# A nanobody against a DinB family protein

## The starting interface

The target is a DinB family protein from Pseudomonadota, possibly a single domain of it.

Target sequence: MISPEYAQLLARYNRWMNDKMYAASEQLSDAERKADRGAFFKSIHSTLNHLVWGDAMWLARFTKGTALERSMPTTPGNVDVHAEWDALKAARIKLDDELMIWAGSLDAVWLASDFSWYSGLTKSTRNGPAWQSVTHMFNHQTHHRGQVTTLLVQQKIDLGATDLIMLPQQSDISAA

The binder is a 112-residue nanobody, numbered sequentially rather than by an antibody scheme.

Starting sequence: EVQLVESGGGLVQAGGSLRLSCVASGITLRNNVLAWYRQPPGNERDWVATIFNDLTLYADSVKGRFTVSRDNAKNTLYLQMNSLEPEDTATYYCWDFNGKIWGQGTLVTVSS

Computed backbone of the complex, before any changes:
């Protein structure tokens, strides 16, 4: 079981890490980001595309039938939906804003409830507590960000701190 | 008692502007995910805009024309509506995602 506060923390961590990873990746040329480096999704660019796809897929599942509903991705998870770097960056920023808002809307009752979603991998409807699927989305993020971090270090790009505990403290959001 | 109360609706000509307010009592809106919805006559309730802290999202039909904001000191959510079109005619509702509470609605009528 996880709390709404736990999910909110991981949404903040995700945005903080993506800001750093995209800034670091921007130091490379387009050809360097797209070069096959032997990673599971081959390149930095394709791994970043997969991360956008995965988050978009899960967020669509979580928001189906709600005011926050977003469209389900129509492409396979191994296809670069965003061939252009600027489009990929814009998609990541928009998606991170949506994830932050979604996480802010969570409550413990929903997280404990039964959650059903269709798996294209198993071609079946899957069931389980919503908090487990939310945990999977954040775990998936960290898994593939770890792959990108390795590729960046191999290109001599310093990402800086990645430890969640180093996440800057959140400003008082009521100040506005 | 927990309430959300909308105000600022009325009759306006196409191209005009209105500012809607949603005042909360019995709850604090700070740190909540807040939204505006609208219900056109004879239709279902449609999402308009969402605000959480400094983050905002808008329906495509209102983007660039409507601005959602809030004043935490007044415990109030706002919707600034510019360049109004007859298609914007609806009862407008505020919604608190965290409190799971609707306002009573305020009617906006946009004449051609």
């Amino acid at each position: 079981m996880i709390s709404p506060e736990y999910a909110q923390l991981l949404a903040r961590y995700n945005r903080w890490m993506n800001d750093k990873m995209y800034a670091a990746s921007e130091q490379l040329s387009d050809a360097e980001r797209k070069a096959d480096r032997g990673a599971f999704f081959k390149s930095i660019h394709s791994t970043l595309n997969h991360l956008v796809w995965g988050d978009a897929m899960w967020l669509a599942r979580f928001t189906k039938g709600t005011a926050l509903e977003r469209s389900m991705p129509t492409t396979p998870g191994n296809v670069d939906v965003h061939a252009e770097w600027d489009a990929l960056k814009a998609a990541r920023i928009k998606l991170d804003d949506e994830l932050m808002i979604w996480a802010g809307s969570l409550d413990a009752v929903w997280l404990a409830s039964d959650f059903s979603w269709y798996s294209g991998l198993t071609k079946s409807t899957r069931n389980g507590p919503a908090w487990q699927s939310v945990t999977h989305m954040f775990n998936h993020q960290t898994h593939h960000r770890g792959q990108v971090t390795t590729l960046l270090v191999q290109q001599k790009i310093d990402l800086g701190a990645t430890d969640l505990i180093m996440l800057p403290q959140q400003s008082d959001i009521s100040a506005a | 008692e927990v309430q959300l109360v909308e105000s600022g609706g009325g009759l306006v000509q196409a191209g005009g502007s209105l500012r809607l307010s949603c005042v909360a009592s019995g709850i604090t809106l700070r740190n909540n995910v807040l939204a505006w919805y609208r219900q056109p006559p004879g239709n279902e309730r449609d999402w308009v805009a969402t605000i959480f802290n400094d983050l905002t999202l808008y329906a495509d039909s209102v983007k660039g024309r409507f601005t959602v904001s809030r004043d935490n000191a007044k415990n109030t959510l706002y919707l600034q509506m510019n360049s109004l079109e007859p298609e914007d005619t609806a009862t407008y509702y505020c919604w608190d995602f965290n409190g799971k509470i609707w306002g009573q609605g305020t009617l906006v009528t946009v004449s051609s």

All structures and binding effects here are computed and would need testing at the bench.

The nanobody sits against a target helix, with CDR2 residues F52, L55 and L57 covering the stretch from target D97 to G104. In CDR3, F97 rests on target A67, L68 and S105, N98 hydrogen-bonds to the backbone of target G104, and K100 pairs with target D107. R30 and N53 reach the target's C-terminal tail.

Substitutions always refer to the binder. Each mutant is compared with the parent sequence, meaning the best design so far.

## CDR2 and the neighbouring loops

N53 touches target I173, while L55 lies on target D97, M100 and I101. How does N53K/L55I affect the bound state?

Result: It is predicted to be stabilised, and this mutant becomes the parent sequence. K53 now meets target Q170, and I55 keeps the leucine's partners. Either lysine's reach or isoleucine's shape could be responsible.

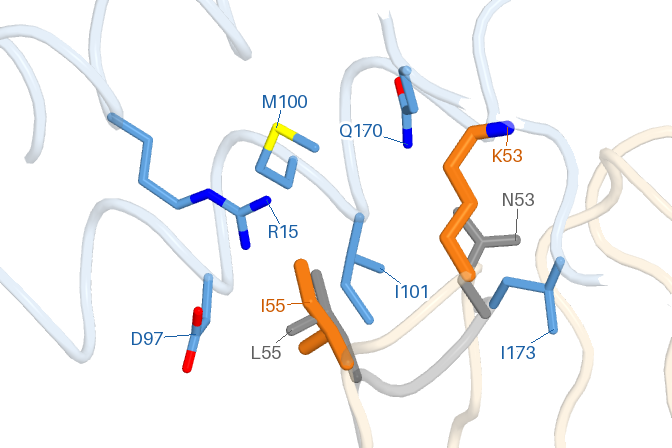
L55I and N53K near target D97, M100, I101, Q170 and I173, with old side chains gray, new ones orange and target residues blue. The close-ups each come from a single predicted structure, whose polar contacts are dashed; a bond that most other predictions lack is treated as absent in the text.

F52 covers target M100, I101 and G104, beside I55 on the same helix. Briefly, how does F52Q/I55A change binding?

Result: It severely erodes predicted binding, and no reliable pose emerges. Glycine leaves an open patch on a helix that a flat ring can cover, and polar glutamine may be a poor replacement, although the substitutions are not tested apart.

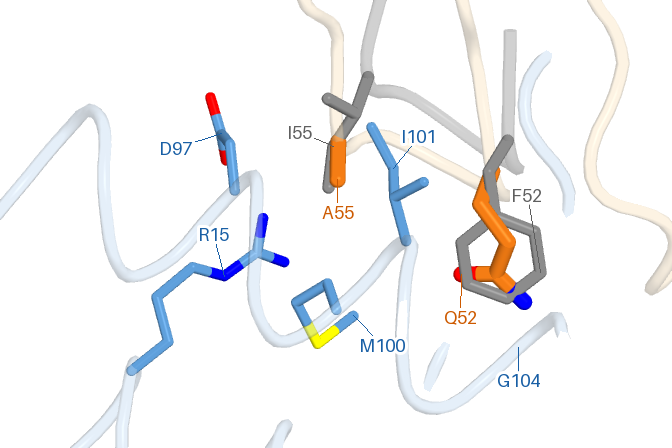
I55A and F52Q beside target D97, M100, I101 and G104.

K53 contacts target Q170, and F97 contacts target A67 and L68. Suppose you need a binder at least as good as the parent sequence. Does K53V/F97Y clear that bar?

Result: No, it is predicted to fall short. Both new residues keep the same partners, so the contacts do not explain the decline.

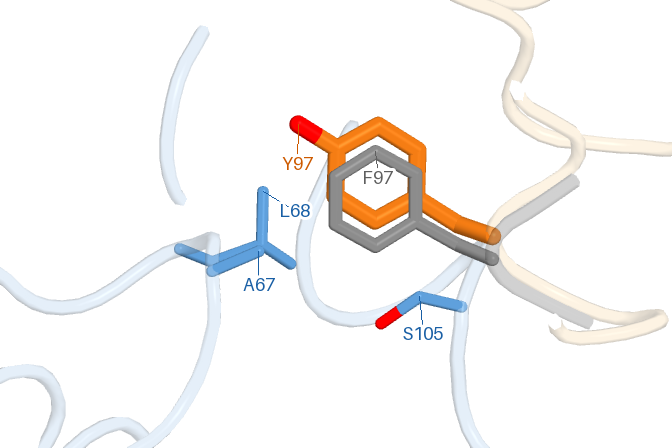
F97Y beside target A67, L68 and S105.

F52 lies over target M100, I101 and G104, and N98 bonds to that glycine's backbone. Would F52W/N98D be preferred over the parent sequence?

Result: No, the parent sequence is predicted to bind far better, and the mutant's placement is uncertain. Tryptophan may be too bulky, or aspartate may fail because it lacks asparagine's hydrogen-bond donor.

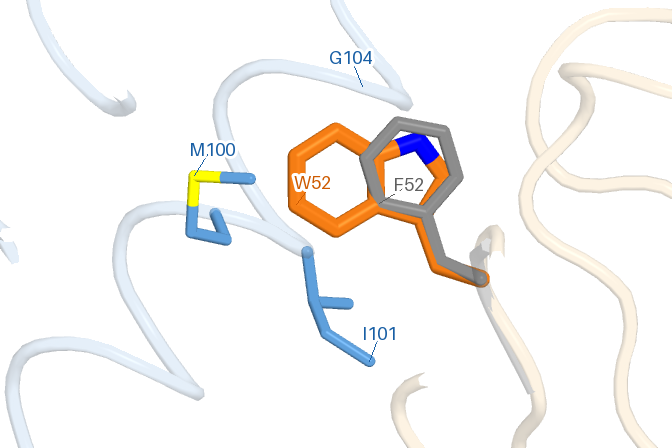
F52W, laid onto the parent sequence's pose, beside target M100, I101 and G104.

N32 in CDR1 has no steady target contact, while I55 touches target D97, M100 and I101. What does N32H/I55A do to the bound state?

Result: It is strongly stabilised in the model, and both substitutions are carried forward. H32 also has no steady contact, and A55 keeps the isoleucine's partners. F52 gains target Q8 and L57 gains target E98, while K100 loses its salt bridge. Alanine may let CDR2 settle closer, though H32 could act indirectly. Since I55A is tolerated here, F52Q looks the likelier cause of the earlier loss.

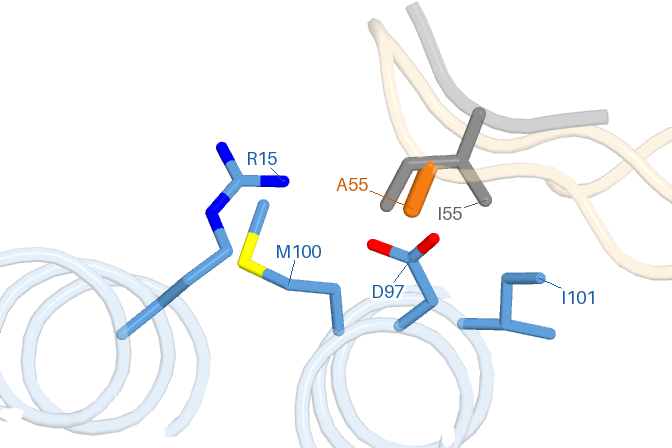
I55A beside target R15, D97, M100 and I101.

## CDR3 and the flanks of CDR2

D54 forms a salt bridge with target R15, and F97 rests on target A67 and L68. How does D54L/F97R alter binding?

Result: It sharply erodes predicted binding. L54 touches target I173, R97 meets target L68 and S105, and V33 loses target I101. Removing a charge pair and placing a charge beside a leucine are both plausible costs.

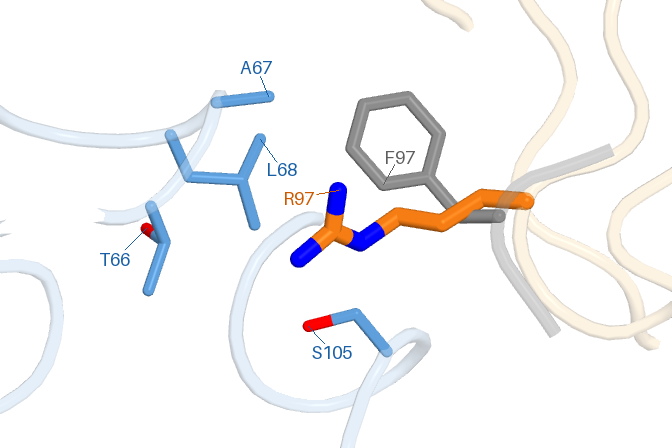
F97R beside target T66, A67, L68 and S105.

T50 touches target I101, and F97 covers target A67 and L68. Is T50Q/F97S at least as good as the parent sequence?

Result: No, it is predicted to fall far short. Q50 still reaches target I101, but S97 has no lasting contact. Serine may be too small and polar for this patch, and glutamine may suit the target's isoleucine less well than threonine does.

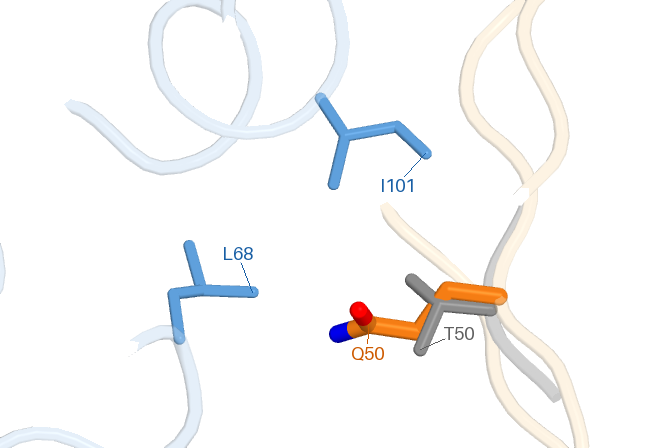
T50Q beside target L68 and I101.

L57 sits on target E98 and I101, and F97 on target A67 and L68. Would you choose L57F/F97L for engaging the target?

Result: No, the parent sequence is expected to bind better. F57 meets target K94 and E98, and both it and A55 lose target I101. L97 touches target L68 and S105. Poorer hydrophobic cover of target I101 may explain the decline.

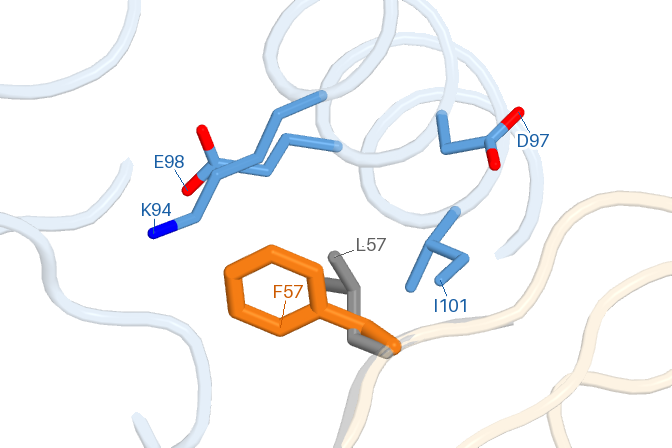
L57F beside target K94, D97, E98 and I101.

F97 contacts target A67 and L68, while G99 has no regular partner. How would you characterise the bound state after F97V/G99N?

Result: It is predicted to be essentially unaltered, and the parent sequence stays. V97 only grazes target S105, and N99 makes no steady contact. The ring at binder position 97 therefore seems dispensable.

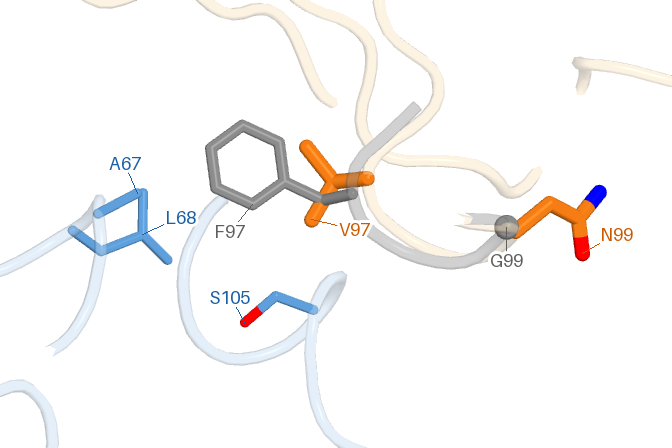
F97V and G99N near target A67, L68 and S105.

## The CDR2 turn and the target helix

K53 touches target Q170, and A55 sits against target D97, M100 and I101. What does K53H/A55K do to binding?

Result: It greatly erodes predicted binding, and the pose shifts. H53 hydrogen-bonds to target S174. K55 still touches target M100 and I101 but brings its positive charge near target R15, which probably repels it. The D54 salt bridge disappears, as do the contacts of T50 with target I101 and F52 with target Q8. The gains, K100 with target D107, Y37 with target A67 and F97 with target S105, apparently do not compensate.

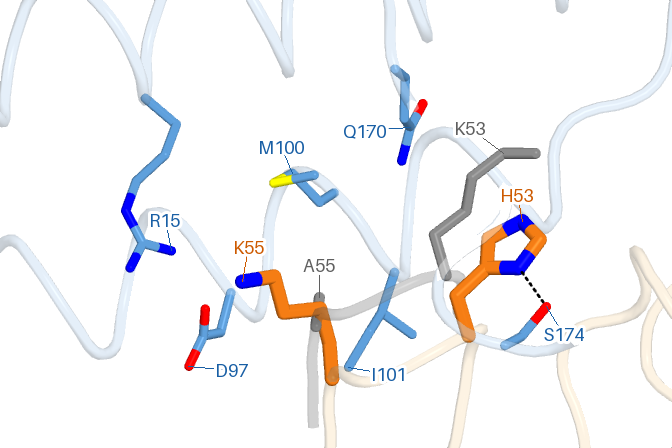
A55K and K53H near target R15, D97, M100, I101, Q170 and S174.

Next to A55 and its helix contacts, T56 only brushes target D97 and I101. Does A55R/T56E at least match the parent sequence?

Result: No, it falls far short in the prediction, with no dependable pose. Arginine could crowd the helix and repel target R15, while glutamate could repel target D97.

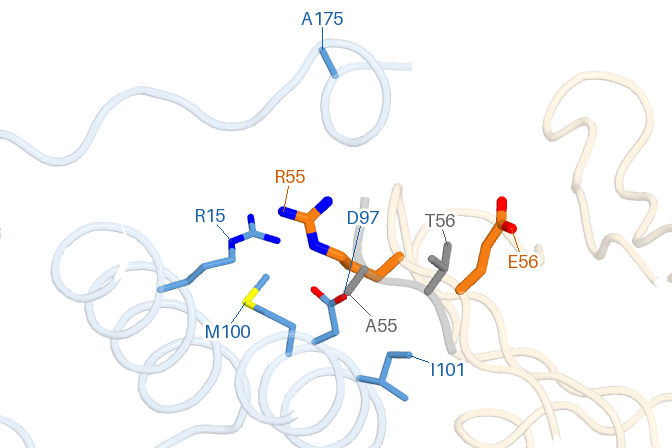
A55R and T56E near target R15, D97, M100 and I101.

Would A55L/T56F, which puts larger hydrophobic side chains at these same positions by target D97 and I101, be preferred?

Result: No, the parent sequence is predicted to bind far better. L55 keeps the alanine's partners, but F56 finds no steady contact. K100 regains target D107, while T50 loses target I101, F52 loses target Q8 and D54 loses target R15. These losses recur from K53H/A55K, suggesting that bulk at position 55 displaces CDR2 even without a charge.

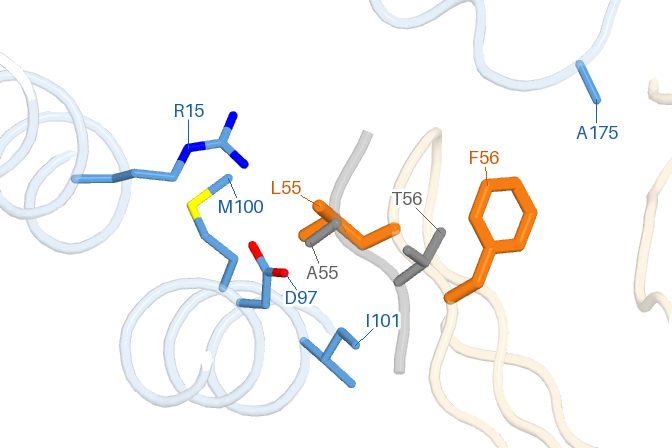
A55L and T56F near target R15, D97, M100 and I101.

R30 forms a salt bridge with target D172, and L57 touches target E98 and I101. What is the impact of R30E/L57Y on the bound state?

Result: It is predicted to be strongly destabilised. E30 scarcely reaches target D172, now a like charge. Y57 touches target K94 and hydrogen-bonds to target E98, but it and A55 lose target I101, as happened with phenylalanine. Both the charge reversal and the ring may contribute.

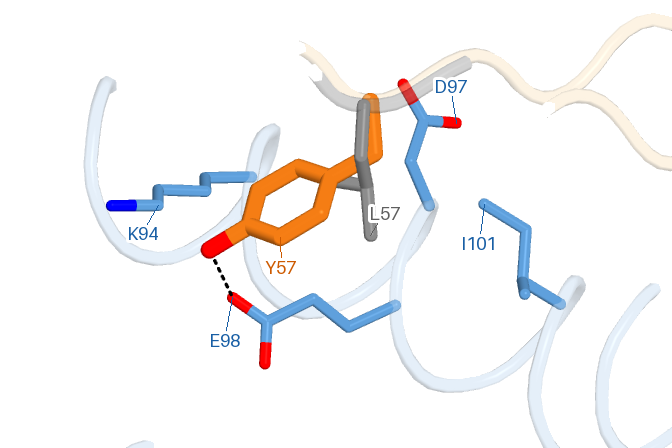
L57Y beside target K94, D97, E98 and I101.

## The hydrophobic contacts of CDR3 and CDR2

W95 has no steady target contact, and F97 lies on target A67 and L68. How does W95F/F97I change binding?

Result: It boosts predicted binding, giving a new parent sequence. F95 stays off the target, I97 touches just target L68, and F52 loses target Q8. The contacts do not account for the gain. Together with the valine mutant, it hints that β-branched side chains suit position 97, though W95F may matter too.

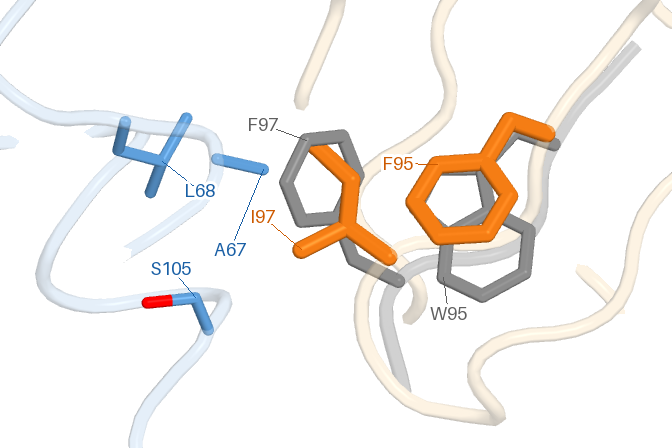
F97I and W95F near target A67, L68 and S105.

A55 touches target D97, M100 and I101, and I97 touches target L68. Does A55I/I97L meet the standard of the parent sequence?

Result: No, it is predicted to fall far short. I55 keeps the same partners, L97 adds target A67 and F52 adds target M100, but D54 loses target R15. Isoleucine at 55 appeared in an early improvement over leucine, yet it seems less suitable than alanine. Losing the β-branch at 97 may also cost something.

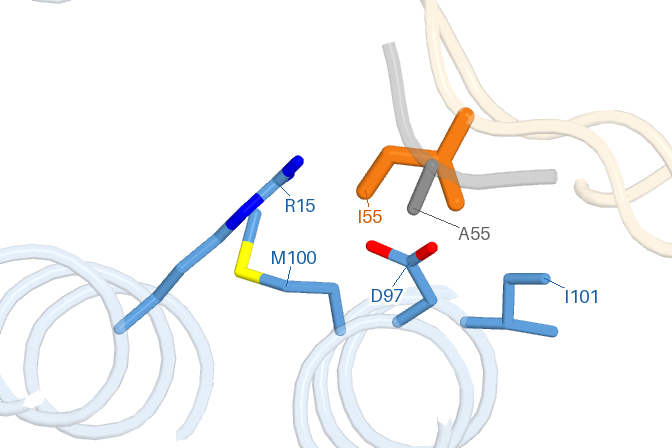
A55I beside target R15, D97, M100 and I101.

## The resulting design

The best design carries N32H/N53K/L55A/W95F/F97I. It is predicted to bind far better than the start, with a confidently modelled interface.

Final sequence: EVQLVESGGGLVQAGGSLRLSCVASGITLRNHVLAWYRQPPGNERDWVATIFKDATLYADSVKGRFTVSRDNAKNTLYLQMNSLEPEDTATYYCFDINGKIWGQGTLVTVSS

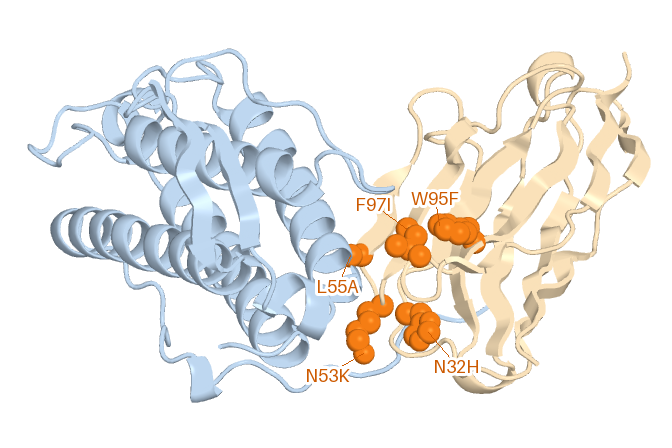
The final complex, with the target pale blue, the binder pale orange and side chains that differ from the start as orange spheres.

## What this target wants

Because substitutions were tested in pairs, preferences at single positions remain inferences. The predictions favor compact, largely hydrophobic cover of target I101 by binder V33, T50, F52, A55 and L57. They favor phenylalanine at 52 over target G104, with N98 bonding to that glycine's backbone. Position 55 appears to need a small side chain, 57 an aliphatic one, and 97 a β-branched hydrophobic one near target L68.

Around this core, they favor an acid at binder position 54 for target R15 and a base at 30 for target D172. Every modelled pose that loses the D54 salt bridge fares much worse, whereas the K100 bridge seems expendable. Binder K53, R70 and Y78 also hold the target's tail in the final model.

The predictions argue against bulk or positive charge at 55, aromatic rings at 57, serine or arginine at 97, and charge reversal at 30. Added contacts appear to be a poor trade when they cost the packing on target I101 or the pairing with target R15.